# Antibody Fv binding to a bacterial HicA family toxin

## The starting design and its site

The starting design was an antibody Fv modelled against a HicA family toxin from a bacterial type II toxin-antitoxin system. It sat on the toxin's N-terminal strand and a neighbouring helix. All structures and binding outcomes described here were predicted by computation rather than measured.

Target sequence: MKLSLKIGPSKKMEKLVESVGWTYLRPGPGSHKIFEHPDFNYHISIPYSRKDMDKGMWNKLLKQAGLK

Starting design: VH: QVQLVQSGAEVKKPGSSVKVSCKASGGSFYASVLSWVRQAPGQGLEWMGWIIRLVSTTNYAQKFQGRVIITADESSNTAYMELNSLKSEDTAVYYCAKGDAVIINDLEVEVHLDFDIWGQGTMVTVSS VL: DIVLTQTPLSLPVSLGDQASISCRSSQSLLDSDGNTLLHWYLQKPGQSPKLLIYKVSNRASGVPDRFSGSGSGTDFTLKISRVEAEDLGVYFCSQSLEYSSLTFGAGTKLELK

The predicted pose of the binder on its target:
Amino acid sequence: MKLSLKIGPSKKMEKLVESVGWTYLRPGPGSHKIFEHPDFNYHISIPYSRKDMDKGMWNKLLKQAGLK
Amino acid sequence: QVQLVQSGAEVKKPGSSVKVSCKASGGSFYASVLSWVRQAPGQGLEWMGWIIRLVSTTNYAQKFQGRVIITADESSNTAYMELNSLKSEDTAVYYCAKGDAVIINDLEVEVHLDFDIWGQGTMVTVSS
Amino acid sequence: DIVLTQTPLSLPVSLGDQASISCRSSQSLLDSDGNTLLHWYLQKPGQSPKLLIYKVSNRASGVPDRFSGSGSGTDFTLKISRVEAEDLGVYFCSQSLEYSSLTFGAGTKLELK
């Protein structure tokens, strides 16, 4: 069965990456939060307090987090 | 590995309600399918409903529609099943069970209803 | 609701025997993506159910290769090539084709003669 996942605010992306093992590490430049994961050799940067994320950034973060 | 730990056994009177909790440890259930299944003594398995927080979706078995409420609290990583208007026939072990909600493309989620992780069960006894 | 009929309801065996459990569905369990949504669980005495086989023939993590599933359409079989003591318990088939009306078979109790 397939269900729709709507693009959401920055908080939704934070919850999503946390659900697969990413944890907050430190603040990043330009009002971002930096996350780390023990299985990845890179960090990901999630914009802070965005009400609506653009589709390109949303999809980029999904790929970086290992969700697609 | 995610583990599901349920609240303790309960004894209830007919006409009352019960609320059973299911806490996930070792991982979040936000991108999971969390299902409730019950088993009356000496009998088989009966599906009650499921919730998926990632897509804000809940489904109930027709038999329990109007009597069952399934909710989840992400801050405590805990799901709840509330069964109202209890009858002696509701005496059973109540299980929570987990399946996967997998992002498969841009904005689609594939829901897997083969449950690979189960809570330990909660005995609910309804008697006068 | 999709009805799943398991046979036999009780299966007495000796250790080392081959065992075969049948599940018949009241309708095809094939979805529009070509997946057949029939699963098998084992419930050992005093324990929660555990997933054995998903989508007819795929073994869940940690399930020994003496367990195999087969079938298509409406007729499905779980086989155990050599029964061990830890395999005793009740086996349930389950369908998830109707995602708002999941159903289970009545169970097959695998027990010693």
């Amino acid at each position: 069965m397939k269900l729709s996942l709507k693009i959401g605010p920055s908080k939704k992306m934070e919850k999503l990456v946390e659900s697969v093992g990413w944890t907050y590490l430190r603040p990043g430049p330009g009002s971002h939060k930096i996350f780390e994961h023990p299985d990845f050799n890179y960090h990901i940067s999630i914009p802070y307090s965005r009400k609506d994320m653009d589709k390109g950034m949303w999809n980029k973060l999904l790929k970086q987090a290992g969700l697609k | 590995q995610v583990q599901l730990v349920q609240s303790g056994a309960e004894v209830k009177k007919p006409g009352s309600s019960v609320k059973v909790s299911c806490k996930a440890s070792g991982g979040s259930f936000y991108a999971s399918v969390l299902s409730w299944v019950r088993q009356a003594p000496g009998q088989g398995l009966e599906w009650m409903g499921w919730i998926i927080r990632l897509v804000s979706t809940t489904n109930y078995a027709q038999k329990f529609q109007g009597r069952v409420i399934i909710t989840a609290d992400e801050s405590s990583n805990t799901a709840y099943m509330e069964l109202n208007s209890l009858k002696s026939e509701d005496t059973a072990v109540y299980y929570c069970a987990k399946g996967d909600a997998v992002i498969i493309n841009d904005l689609e989620v594939e829901v897997h209803l083969d449950f690979d992780i189960w809570g330990q069960g909660t005995m609910v006894t309804v008697s006068s | 609701d999709i009805v799943l009929t398991q046979t036999p309801l009780s299966l007495p065996v000796s250790l080392g025997d081959q065992a075969s459990i049948s599940c018949r569905s009241s309708q095809s369990l094939l979805d529009s993506d070509g997946n057949t949504l029939l699963h098998w669980y084992l419930q050992k005495p005093g324990q929660s159910p555990k997933l054995l086989i998903y989508k007819v023939s795929n073994r869940a993590s940690g399930v020994p290769d003496r367990f195999s599933g087969s079938g298509s359409g409406t007729d499905f079989t779980l086989k155990i090539s050599r029964v061990e003591a830890e395999d005793l318990g009740v086996y349930f088939c389950s369908q998830s084709l109707e995602y708002s009306s999941l159903t289970f078979g009545a169970g097959t109790k695998l027990e010693l003669k």

HC and LC mark the antibody's heavy and light chains, each numbered sequentially.

CDR-H3 ran alongside the toxin, with HC Leu107, Val109 and Val111 forming backbone hydrogen bonds to target Leu5, Leu3 and Met1, respectively. HC Leu54 and Ile103 lay against target Leu5 and Leu16, and HC Val55 against target Leu3. On the helix, HC Tyr30 covered target Lys15 and Leu16, while HC Ser28 met target Ser19. HC Trp50 and LC Tyr99 touched target Met1, and LC Asp33 formed a salt bridge with target Lys2.

## The target strand and the loops around it

The first candidate combined HC S28P, V55L, I104P and N105R, and was predicted to weaken binding. HC Ser28, Val55 and Ile104 had touched target Ser19, Leu3 and Lys2, respectively, but the variant could not be placed reliably. Proline restricts the backbone and may have distorted the loops. The starting design remained the current lead.

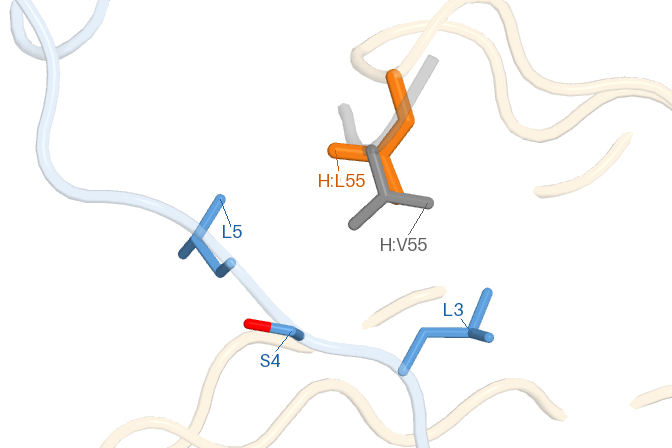
HC V55L is overlaid on the earlier pose near target Leu3, Ser4 and Leu5, with the old side chain gray, the new one orange and target residues blue. The close-ups each come from a single predicted structure, whose polar contacts are dashed; the text goes by what most predictions agree on, which may be fewer bonds.

HC I103T, L107G and E110Y with LC Y99D also weakened predicted binding, and were dropped. No dependable pose emerged. The set made the contacts of HC Ile103 and LC Tyr99 more polar and put a flexible glycine where the backbone paired with target Leu5, any of which could have contributed.

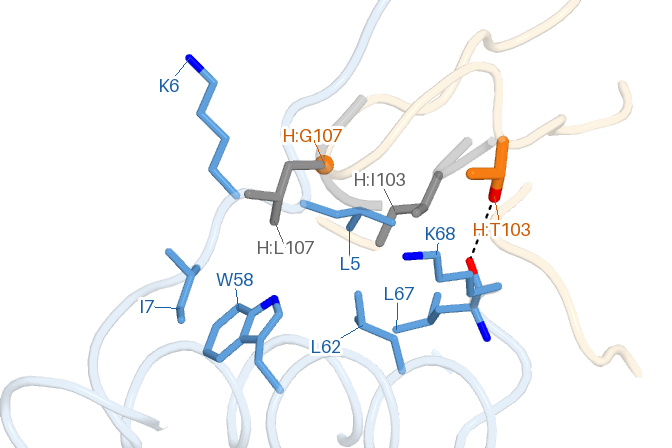
HC L107G and I103T are shown with target Leu5, Ile7, Trp58, Leu62 and Leu67.

HC L107Y alone was predicted to strengthen binding and became the current lead. Tyrosine kept leucine's backbone hydrogen bond with target Leu5 and added a hydrogen bond to target Lys55. A side chain that suits a strand and also carries a polar tip probably explained the gain.

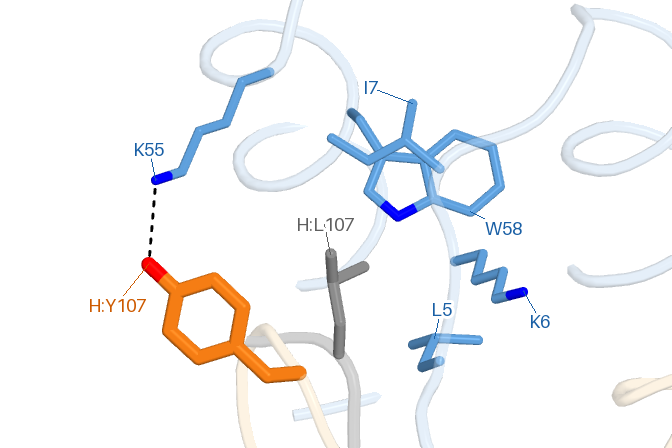
HC L107Y is shown with target Leu5, Ile7, Lys55 and Trp58.

With HC L54Y, I103V and V109L, predicted binding fell sharply, and the current lead stood. All the original residues had touched target Leu5, and the variant had no reliable placement. Packing around that leucine may be sensitive to shape even when the replacements remain largely hydrophobic.

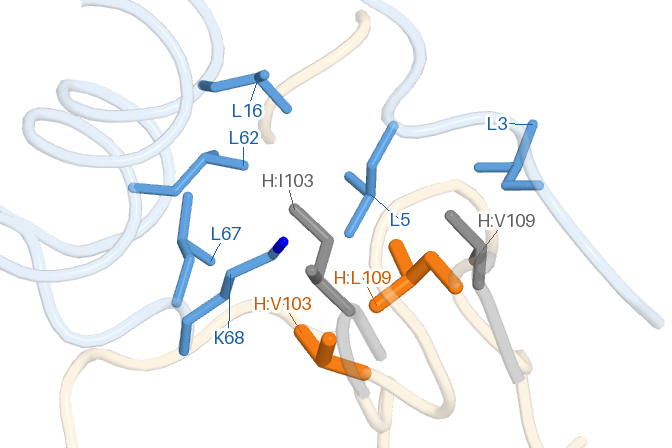
HC V109L and I103V appear beside target Leu3, Leu5, Leu16, Leu62 and Leu67.

HC Y107G with LC L97N and S100Y was predicted to weaken binding greatly and was discarded. Its position on the toxin was uncertain. Glycine removed the side chain that reached target Lys55 and may have loosened the strand. Neither LC position had made steady target contact, though indirect effects were possible.

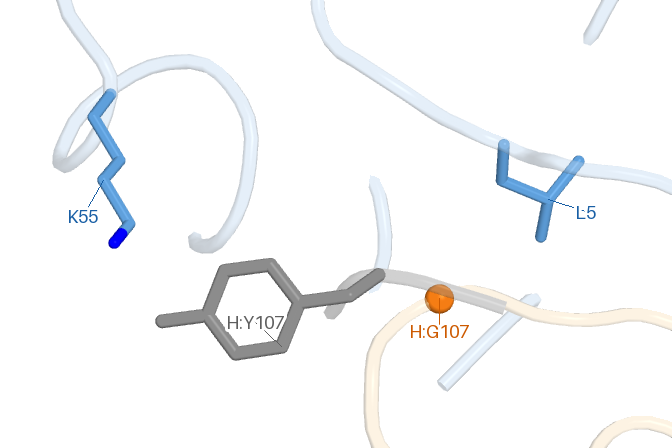
HC Y107G is shown with target Leu5 and Lys55.

## The helices and the chain ends

A candidate carrying HC Y30D and E108W with LC D33W had much weaker predicted binding and was set aside. It removed the HC ring lying on target Lys15 and Leu16, along with acidic side chains near target Lys2. Without a trustworthy pose, these losses could not be separated from possible crowding by the tryptophans.

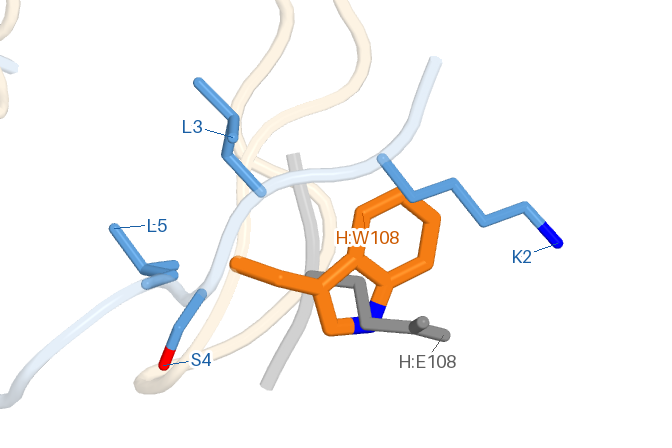
HC E108W is overlaid on the earlier pose beside target Lys2, Leu3, Ser4 and Leu5.

HC A31I and D106I with LC Y99P strengthened predicted binding, and all were carried forward. HC Asp106 had made a hydrogen bond to target Asn59 and a salt bridge with target Lys68; isoleucine instead rested against target Lys55, Trp58 and Asn59. HC Ile31 met target Ser19 more fully than alanine had, and LC Pro99 kept contact with target Met1. Elsewhere, HC Val55 reached target Leu5 and HC Ile103 reached target Leu67. Broader packing plausibly outweighed the lost polar bonds.

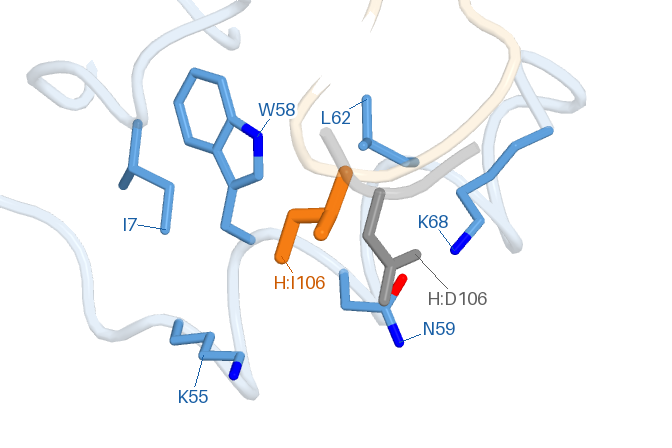
HC D106I is shown among target Ile7, Lys55, Trp58, Asn59 and Lys68.

HC V55L, N105D, E110D and L113F were together predicted to strengthen binding and joined the current lead. HC Asp105 formed a salt bridge with target Lys68, the former partner of HC Asp106. HC positions 110 and 113 had only grazed target Met1; now the aspartate hydrogen-bonded to its backbone and the phenylalanine lay against it, although HC Trp50 and Val111 no longer packed there. HC Leu55 kept valine's contacts with target Leu3 and Leu5. The gain could not be assigned to any one substitution.

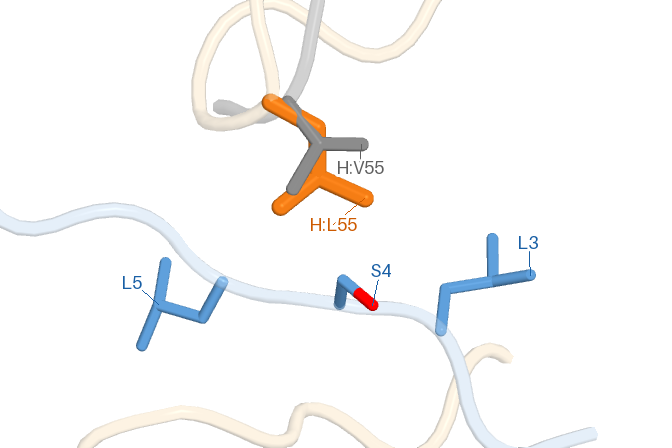
HC V55L is shown with target Leu3, Ser4 and Leu5.

On its own, HC V102W was predicted to weaken binding and was not kept. Neither side chain made steady target contact, so the effect was presumably indirect. HC Val109 shifted its packing from target Leu3 to Leu5, and LC Asp33 lost its salt bridge with target Lys2, suggesting that the bulky ring moved nearby loops.

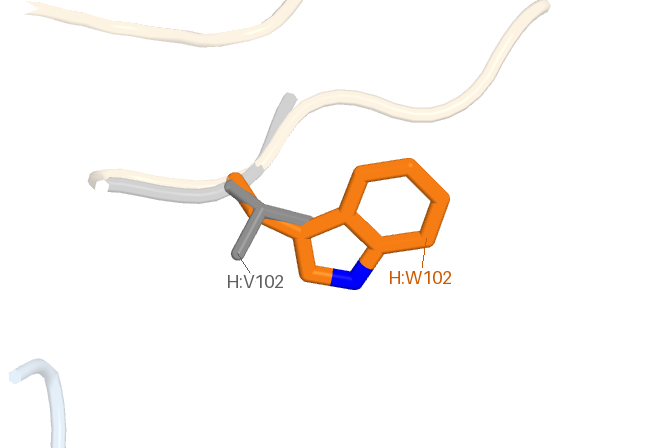
HC V102W is shown with no target residue close enough to draw.

HC S28N, I52F, L55V and I106Y produced a large drop in predicted binding and were rejected. HC Asn28 gained a hydrogen bond to the backbone of target Glu18, HC Tyr106 gained one to target Lys55, and HC Phe52 settled on target Leu3. However, HC position 106 lost target Ile7, HC Val55 only brushed the strand, and the salt bridge between HC Asp105 and target Lys68 disappeared. These losses may have mattered more than the additions.

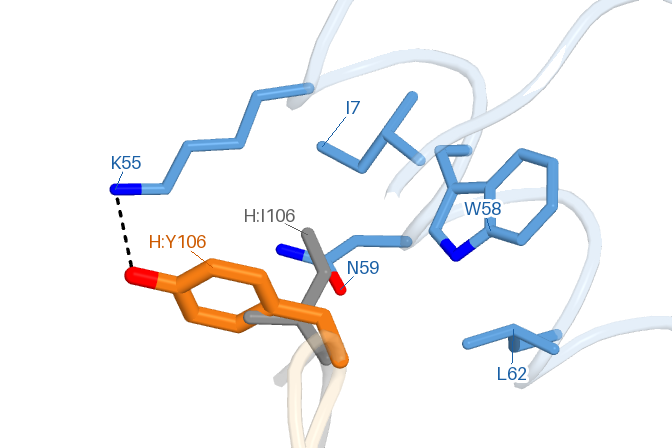
HC I106Y appears with target Ile7, Lys55, Trp58 and Asn59.

For HC S28D, I31T and F113R, binding was predicted to be far weaker, leaving the current lead unchanged. No clear pose was found. Charges had replaced neutral residues against target Ser19 and Met1, and partly burying them may have been costly.

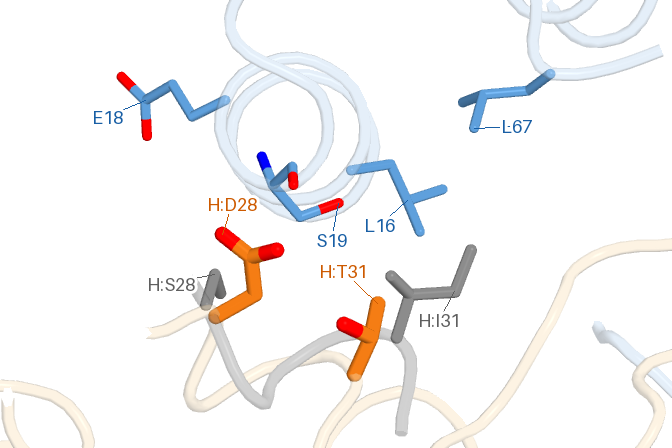
HC I31T and S28D are shown near target Leu16, Glu18, Ser19 and Leu67.

## Target Met1 and the leucine patch

LC L97M left predicted binding about the same and was not adopted. Leucine and methionine both merely skimmed target Met1, consistent with a peripheral position.

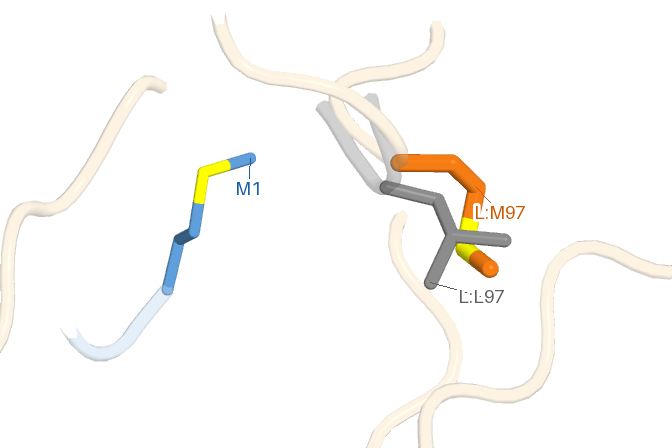
LC L97M is shown beside target Met1.

The pair HC A101V and LC S96L was predicted to strengthen binding and entered the current lead. LC Leu96 pressed against target Met1, which serine had hardly reached, and LC Leu37 also came into contact with it. HC position 101 had no steady target contact before or after, while HC Val109 regained target Leu5. Better enclosure of the methionine was a plausible cause, though neither substitution was tested alone. The gain came despite loss of the salt bridge between LC Asp33 and target Lys2.

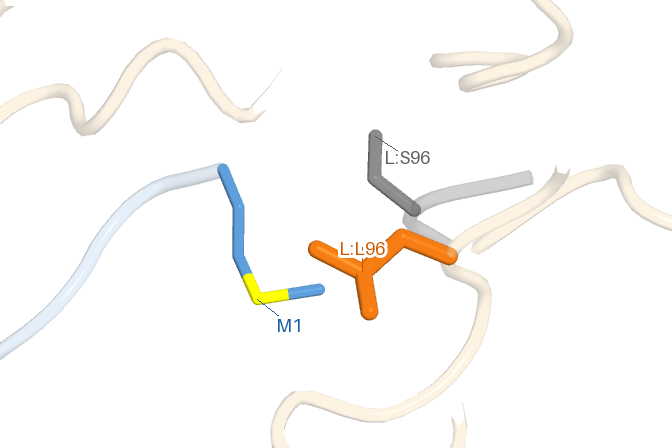
LC S96L is shown beside target Met1.

Combining HC L54F and V111R with LC L37D and L96N weakened predicted binding severely, and none was retained. The variant lacked a reliable pose. Polar or charged groups had replaced the LC leucines around target Met1 and the HC valine on target Leu3, probably a poor match for those nonpolar side chains. HC Phe54 also added bulk where leucine had met target Leu5 and Leu16.

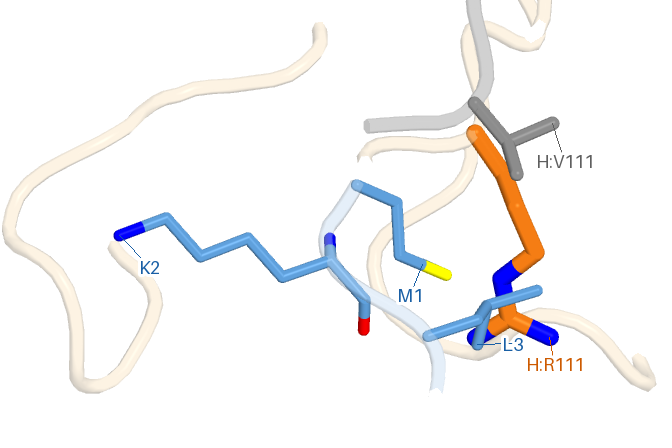
HC V111R is overlaid on the earlier pose near target Met1, Lys2 and Leu3.

HC Y30R, I103V and I106V with LC L96I were predicted to weaken binding markedly and were dropped. HC Ile103 had spanned target Leu5, Leu16, Leu62 and Leu67, and HC Ile106 had reached target Ile7. Shorter valines may have left gaps, and HC Arg30 may have been repelled by target Lys15, but the pose was too uncertain to tell.

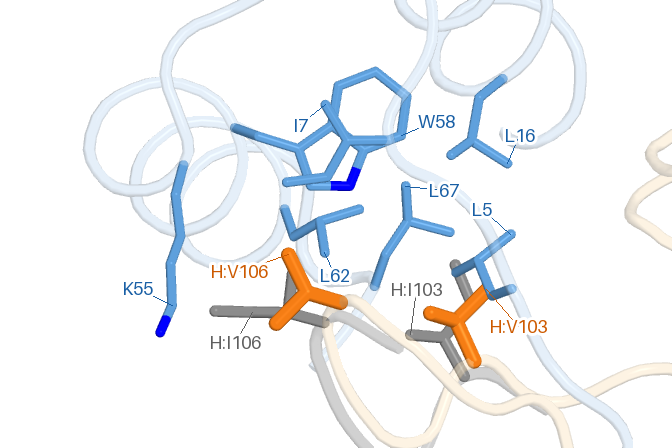
HC I106V and I103V are overlaid on the earlier pose among target Leu5, Ile7, Leu16, Lys55, Leu62 and Leu67.

LC E98S made no appreciable difference to predicted binding, so glutamate stayed. Either residue made only glancing contact with target Met1, suggesting that the charge mattered little.

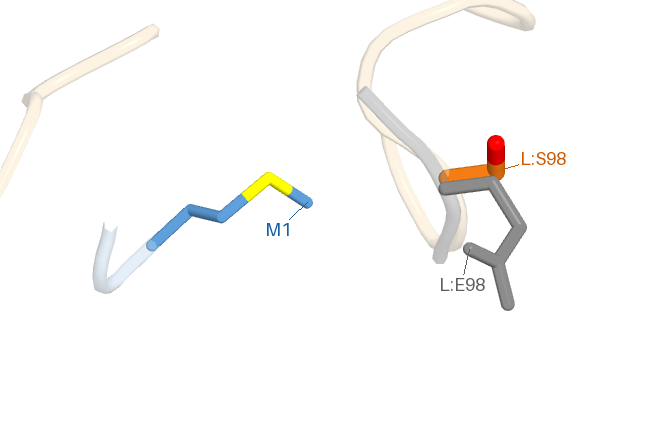
LC E98S is shown near target Met1.

With HC I31Y, L55T, I103Y and E108W, predicted binding was much weaker, and the current lead was kept. No placement was dependable. Tyrosines may have crowded target Leu16, which both isoleucines had touched, while threonine offered target Leu3 and Leu5 less nonpolar surface.

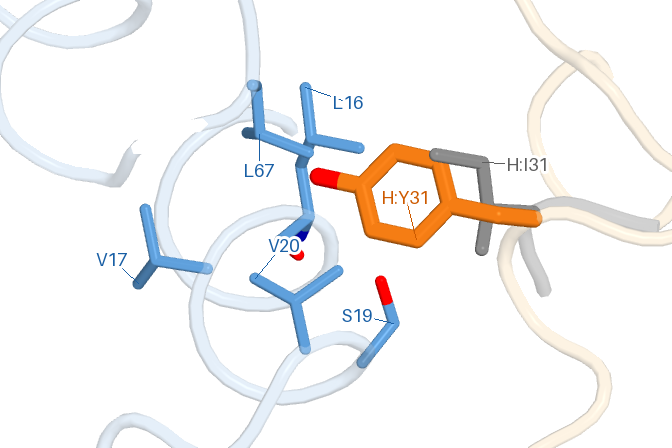
HC I31Y is overlaid on the earlier pose near target Leu16, Ser19, Val20 and Leu67.

LC L37Q with E98S left predicted binding essentially unchanged and was not carried forward. LC Gln37 loosened leucine's contact with target Met1, and LC position 98 remained marginal. That side of the Met1 pocket appeared tolerant.

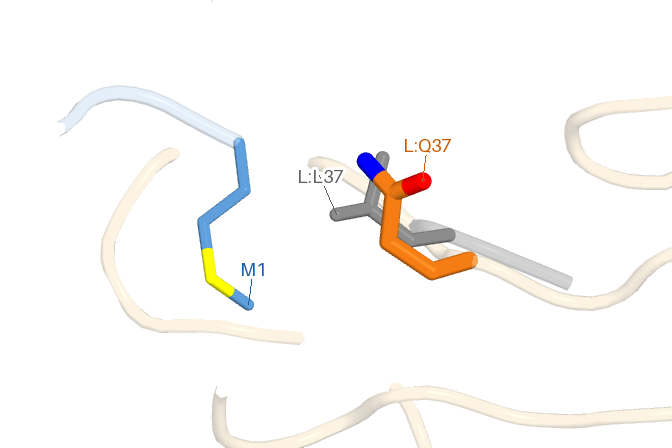
LC L37Q is shown near target Met1.

## The whole interface

The best design carried HC A31I, V55L, A101V, N105D, D106I, L107Y, E110D and L113F with LC S96L and Y99P. It was predicted to bind far more strongly than the starting design, with a confidently modelled interface.

Final design: VH: QVQLVQSGAEVKKPGSSVKVSCKASGGSFYISVLSWVRQAPGQGLEWMGWIIRLLSTTNYAQKFQGRVIITADESSNTAYMELNSLKSEDTAVYYCAKGDVVIIDIYEVDVHFDFDIWGQGTMVTVSS VL: DIVLTQTPLSLPVSLGDQASISCRSSQSLLDSDGNTLLHWYLQKPGQSPKLLIYKVSNRASGVPDRFSGSGSGTDFTLKISRVEAEDLGVYFCSQLLEPSSLTFGAGTKLELK

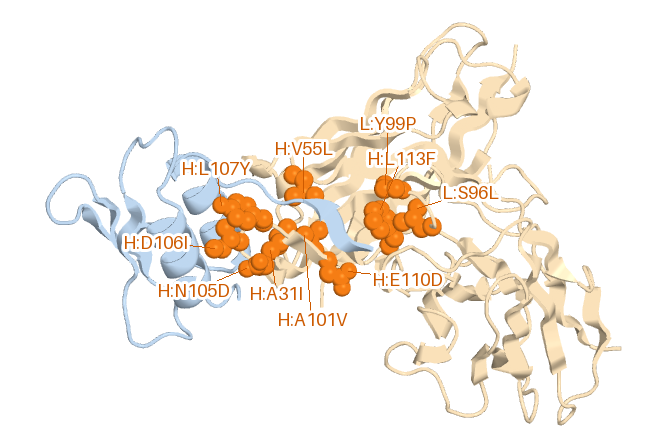
The final complex is shown with the target pale blue, the binder pale orange and side chains that differ from the start as orange spheres.

The predictions favored a CDR-H3 strand paired through HC Tyr107, Val109 and Val111 with the backbone of target Leu5, Leu3 and Met1. Beside it, they favored aliphatic side chains at HC 54, 55 and 103 on the patch formed by target Leu3, Leu5, Leu16, Leu62 and Leu67, with HC Tyr30 and Ile31 on the helix. Tyrosine at HC 107, reaching target Lys55, was the only gain isolated to one substitution. Favored combinations supplied nonpolar packing from HC Ile106 near target Ile7, hydrophobic cover for target Met1 from HC Phe113 and LC Leu96, and aspartates at HC 105 and 110 for target Lys68 and the Met1 backbone.

The predictions disfavored bulky tryptophan at HC 102. They also disfavored combinations that put glycine in the paired strand, resized HC Ile103 or brought charges into the nonpolar contacts with target Met1 and Leu3, although individual causes remained unresolved. The rim at LC 37, 97 and 98 allowed some variation with little predicted effect.